# Side-chain swaps in a minibinder for an alpha/beta hydrolase

The target, an Actinomycetota alpha/beta hydrolase or possibly one domain of it: MNAHRDRGPRLAQRALWWIADYLYAGWRQVRAFFSRADPRDFAEGDGSRAPVLIIPGVYEPWRFMLPLIRDLHGRGHPVHVVDPLRDNRVPVAAGARLVDEYLAARGLDGVVIVAHSKGGLIGKHVMSFGDSAPRVRAMVAISTPFGGSRYARFLLGSTLRSFSPRDATLSLLARSLDVNARIVSVFPRFDPHIPEGSELAGARNVRVETGGHFRVLAHPRAIAEVRRAASLARAGDEAAAGPGLDPGRDPGRDPHP

The starting minibinder, 63 residues long: DDFYYIIAYLNLDDDGYPYYTGPDDRYYYVTKSDLPPEDLRIILDGLREVLPEDDFNDFERKL

Computed backbone of the complex, before any changes:
């Protein structure tokens, strides 16, 4: 038995996860394209829950994340989307400015950001450098390339090249350590888009025992971490607490008949 | 509809058998009847292209 193979998922597992992830993402893109969901449908909560702001990944309209939006809204959270982001093709700093302006224009406070992929870079940029940084209590970042992705060199367009590990914006974000204690980084065991992984020093890091860059958004453990972070922020605490909270989530892992 | 629920929760067990997590939080092994024929073809064609022949045959046998 090779010790390296014992540490990671087998090729067949990675291949199945990758294909399932591709199909999941395609399904979500089609559903998002034909969706008539309106941001106003979600903007009001039950008055008792923290506002949540959704930041999707690159090439993702906000409707790509509708299942999670509906879950949070159904639990009483006001859920906000930044419609001018469109499908999130702008550079990270430009996207951060749009989010920053949205938070200020709506007068939102105590906000929990829930972000996918590139959206987590945008959210961290807001928390670190934005005029609206004090409005954000915490972020749950799902499958975010905080260290970039070496696959960025095979990508076209300026927004995709911003995921290069040598990118100036990523380097700037990497030096911003203080906000990490208010971030929950949720990521799958296998992410075919981010070989470097999504671990963020000083954050609450939650590895989900599944594979796929997109499918993790539907995983019960990822949803549970989102719900937990959103609920803790409502308690009127400054931010989701760092080391004093129990970060020990059990990833589901045991298959059975 | 059932396909996309399955695809969102799909996994392999330690012996290489495909399963998914049902709405009751229990694990269910995937059979060919759980997947529409066109979607099953997409999965098998994709796996055939990325897996060595022996690994593909092993997966197909277990489905």

The site has two parts. A target helix running from L11 to W27 presents a mostly hydrophobic face, where small alanines lie among larger side chains such as L16, I19 and L23. Beside it, target R215, A218 and P220 offer both hydrogen bonds and nonpolar surface.

Every structure here is predicted, and every binding outcome is inferred from those structures without measurement. Each trial is made from and compared with the reference, the best design so far, which at first is the starting design. Swaps always name binder residues.

## Along the target's hydrophobic helix

What happens when I7Y and L51F are made together?

Prediction: The pair ranks far lower than the reference. Binder I7, in the first helix, lies against target A20, L23 and Y24, and its backbone hydrogen-bonds to target R215. Binder L51, in a loop, covers target L11, A12 and A15. Aromatic rings may be too bulky for these places, but the variant has no reliable placement, and neither swap can be blamed alone.

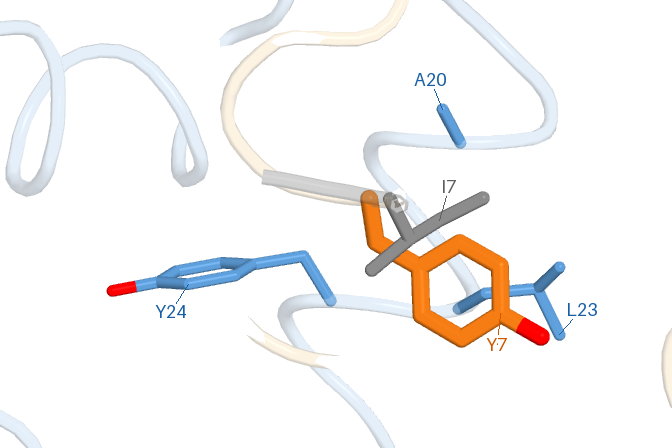
I7Y near target A20, L23 and Y24, with the old side chain gray, the new one orange and target residues blue. Only one of the repeated predictions is pictured each time, with dashes for its possible hydrogen bonds; the discussion ignores those that don't recur across predictions.

How does L51Y fare on its own?

Prediction: It is strongly disfavored by the calculation, which finds no convincing way to dock it. The leucine meets only nonpolar target residues, L11, A12 and A15, so a rigid ring with a polar hydroxyl probably suits the patch less well.

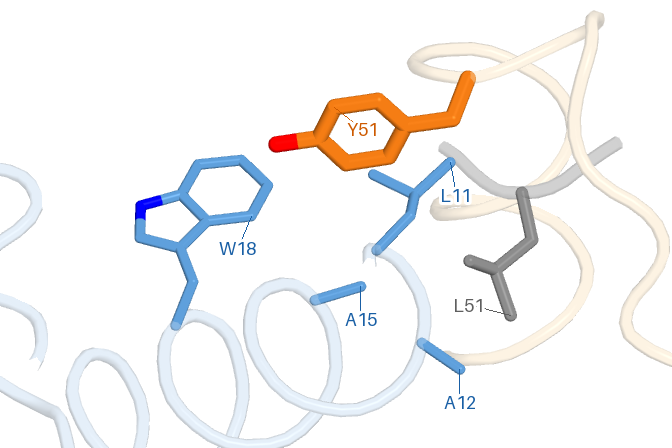
L51Y laid onto the earlier design's pose, with target L11, A12, A15 and W18.

What does L47Y do in the binder's second helix?

Prediction: The variant is a much poorer predicted binder. Binder L47 nestles among target A15, L16 and I19, whereas the tyrosine version cannot be placed with confidence. This space likely fits a compact aliphatic side chain better than a long ring.

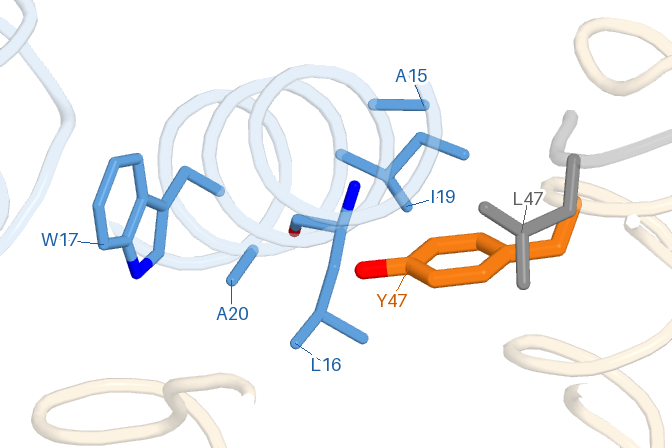
L47Y with target A15, L16, W17, I19 and A20.

Where does I7E rank?

Prediction: It ranks lower than the reference. Glutamate brings a charge to where isoleucine meets target A20, L23 and Y24, and the modelled complex becomes uncertain. The cost of stripping water from a carboxylate on a hydrophobic surface is a plausible reason.

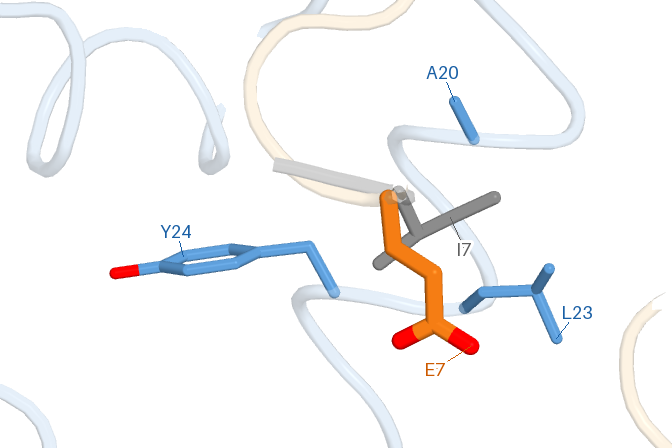
I7E beside target A20, L23 and Y24.

## The binder's strands

What follows from Y19Q, in the second strand?

Prediction: The calculation strongly disfavors it. Binder Y19 has no lasting contact with the target, and the variant has no dependable pose, so contacts do not explain the drop. The ring may support the binder's own fold.

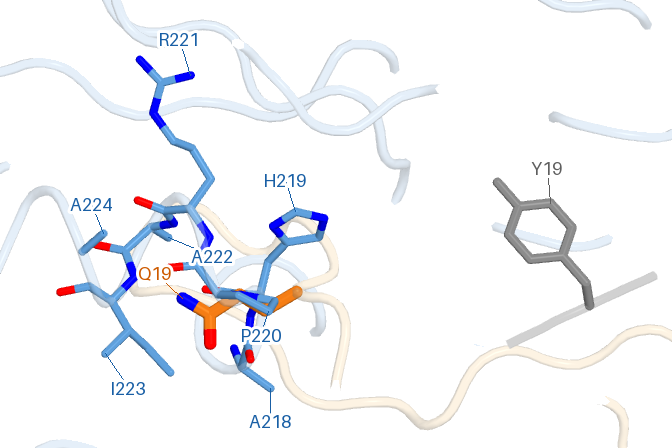
Y19Q laid onto the earlier design's pose, with target residues A218 through A224.

How do L10N and P52L fare together?

Prediction: This design ranks far lower, and the starting design remains the reference. Binder L10, in the first strand, rests on target L16 and makes a backbone hydrogen bond to target R215, while binder P52, in a loop, touches target L11. The variant's position on the target is unresolved. Asparagine may sacrifice hydrophobic contact, and losing proline may loosen the loop, but the trial cannot separate these effects.

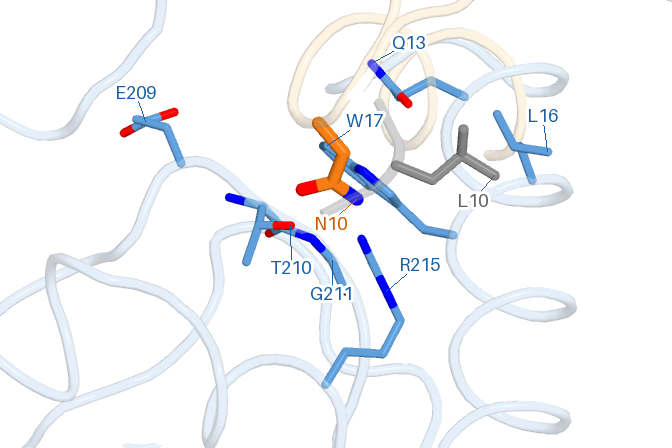
L10N laid onto the earlier design's pose, with target residues including Q13, L16, W17 and R215.

## Around target L23, W27 and P220

What is the effect of combining D25M and D39I?

Prediction: The combination ranks far higher and becomes the reference. Neither aspartate has a steady target contact. Now binder I39, in the second helix, presses against target L23, and binder M25, in the third strand, grazes target P220, although binder F3 loses touch with L23. Trading charges for nonpolar side chains plausibly extends the hydrophobic interface, with the credit belonging to the pair.

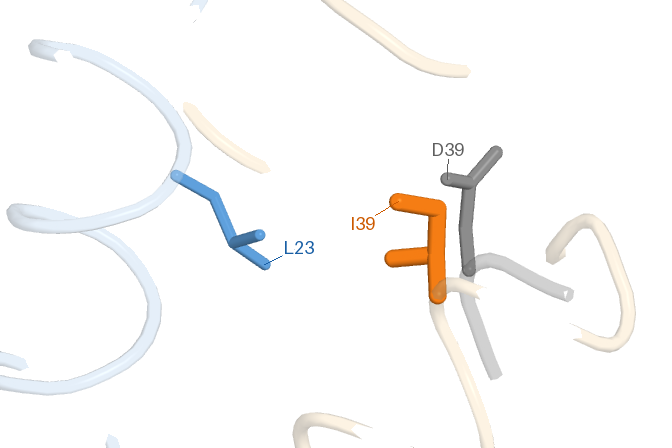
D39I beside target L23.

What does Y4W change in the first helix?

Prediction: It gives a better predicted binder and is carried forward. Tyrosine contacts target W27, whereas tryptophan keeps that contact and also reaches target L23. The broader ring seems able to bridge neighboring turns of the target helix.

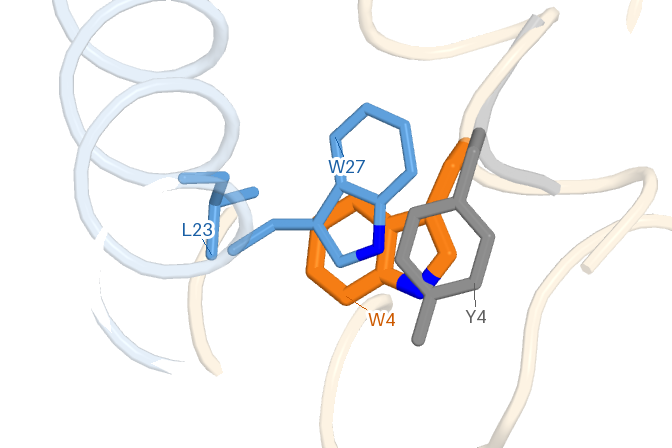
Y4W with target L23 and W27.

How does Y9N compare, at the end of that binder helix?

Prediction: It is favored by the calculation and joins the reference. Asparagine keeps the hydrogen bond to the backbone of target A218 but gives up the tyrosine's packing against target A218 and P220. The pose shifts, and binder M25 settles onto target P220 and R221. Meanwhile binder I7 leaves target Y24, and binder L10 leaves target A20. The smaller side chain may allow a better overall fit while preserving the polar link.

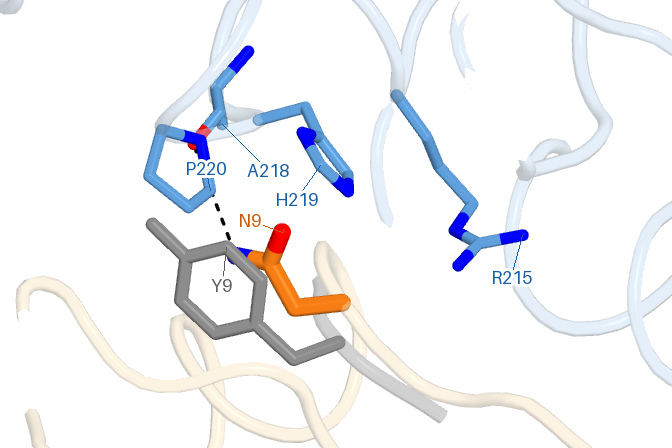
Y9N with target R215, A218, H219 and P220.

## Facing target A15 and H219

What comes of V50S, in the second helix?

Prediction: The ranking is about the same, and the reference keeps valine. Either side chain only brushes target L11 and A15, which suggests that little hydrophobic contact is at stake here.

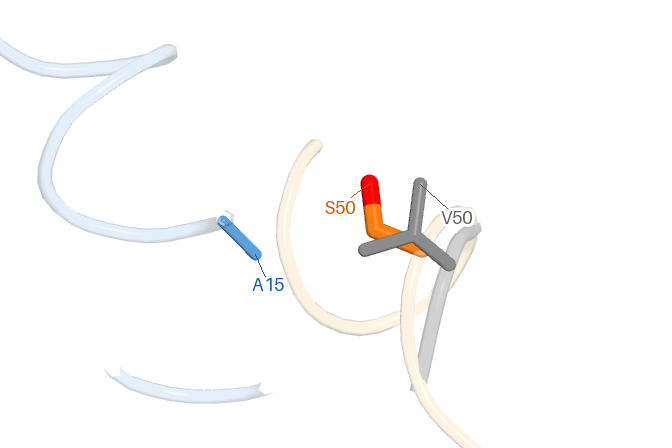
V50S beside target A15.

And what of T21I, in the second strand?

Prediction: The calculation has no clear preference, so threonine stays. Binder T21 skims target H219 and P220, while isoleucine sits more fully against H219. A closer contact does not by itself guarantee stronger predicted binding.

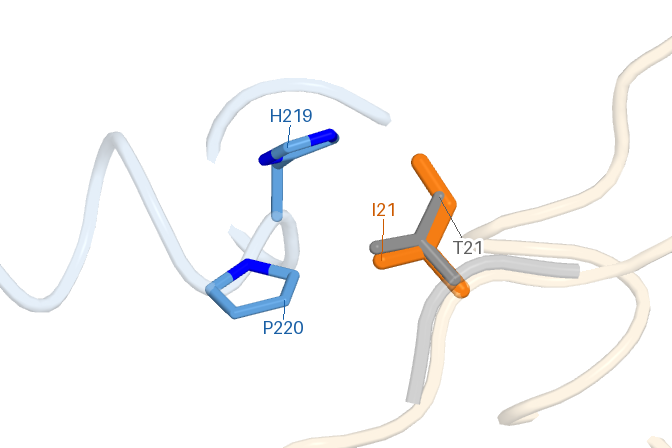
T21I with target H219 and P220.

## The binder's first and second helices

How does the design respond to A8Y?

Prediction: It becomes a far poorer predicted binder. Binder A8, in the first helix, tucks against target Y24 while its backbone hydrogen-bonds to target R215. With tyrosine, no trustworthy arrangement emerges. Such a close backbone approach probably leaves too little room for a ring.

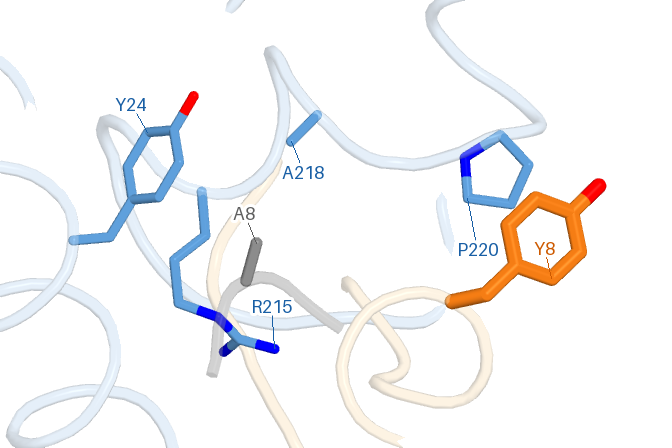
A8Y laid onto the earlier design's pose, with target Y24, R215, A218 and P220.

What does G46K bring to the second helix?

Prediction: It ranks about level with the reference and is not kept. Glycine hardly reaches target I19, whereas lysine lies against it, presumably through its hydrocarbon stem. Binder I39 loses its contact with target L23, however, so gain and loss may cancel.

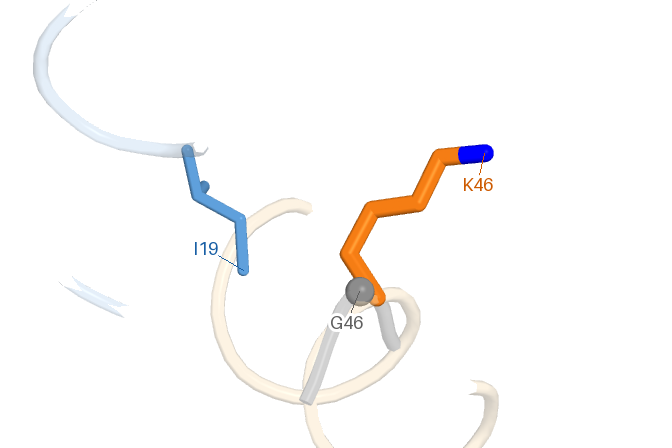
G46K beside target I19.

Where does I7E rank when made from the current reference?

Prediction: It ranks far lower. Binder I7 here contacts target A20 and L23, with its backbone hydrogen-bonded to target R215. Glutamate retains only the L23 contact, the pose shifts, and binder I39 also comes away from target L23. As in the earlier I7E trial, a charge appears ill suited to this nonpolar spot.

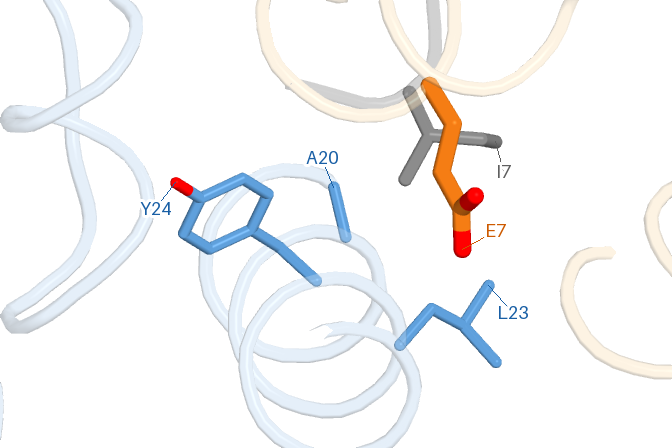
I7E with target A20, L23 and Y24.

What happens with I7P at the same position?

Prediction: Proline is strongly disfavored by the calculation. The isoleucine's contacts with target A20, L23 and R215 give way to an uncertain complex. Proline lacks a backbone NH and may distort the helix. Taken with the other swaps here, this suggests that position 7 needs a particular shape as well as nonpolar character.

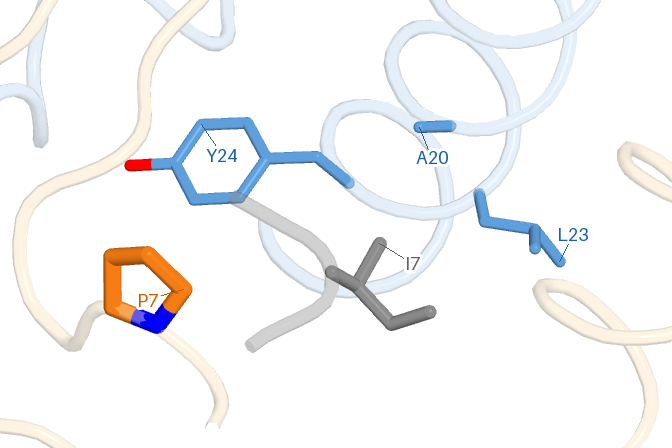
I7P laid onto the earlier design's pose, with target A20, L23 and Y24.

## The whole interface

The best design of the series carries Y4W, Y9N, D25M and D39I. It ranks far higher than the start, and its interface is predicted with confidence.

Its sequence: DDFWYIIANLNLDDDGYPYYTGPDMRYYYVTKSDLPPEILRIILDGLREVLPEDDFNDFERKL

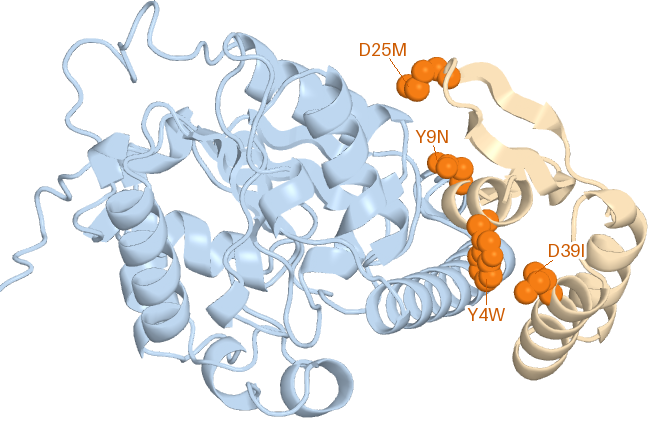
The final complex, with the target pale blue, the binder pale orange and side chains that differ from the start as orange spheres.

What does this target want from a binder?

The predictions favor aliphatic side chains along the target's hydrophobic helix. Binder L51 covers target L11 and A12, and binder L10, L12 and L47, joined by the aromatic F59, gather around target L16. Binder I7, I39, I42 and I43 surround target L23. A broad ring suits binder position 4, where tryptophan spans target L23 and W27.

On the neighboring patch, the favored design keeps backbone hydrogen bonds from binder positions 7, 8 and 10 to target R215. It has a small alanine at 8, a compact polar asparagine at 9 bonding to the backbone of target A218, and methionine at 25 against target P220 and R221. The binder's first strand adds hydrogen bonds to target Q13 and W17.

Binder positions 21, 46 and 50 tolerate the swaps tried without clear gain. The predictions argue against tyrosine at 8, 47 or 51, glutamate or proline at 7, and glutamine in place of binder Y19, even though that tyrosine makes no steady contact with the target.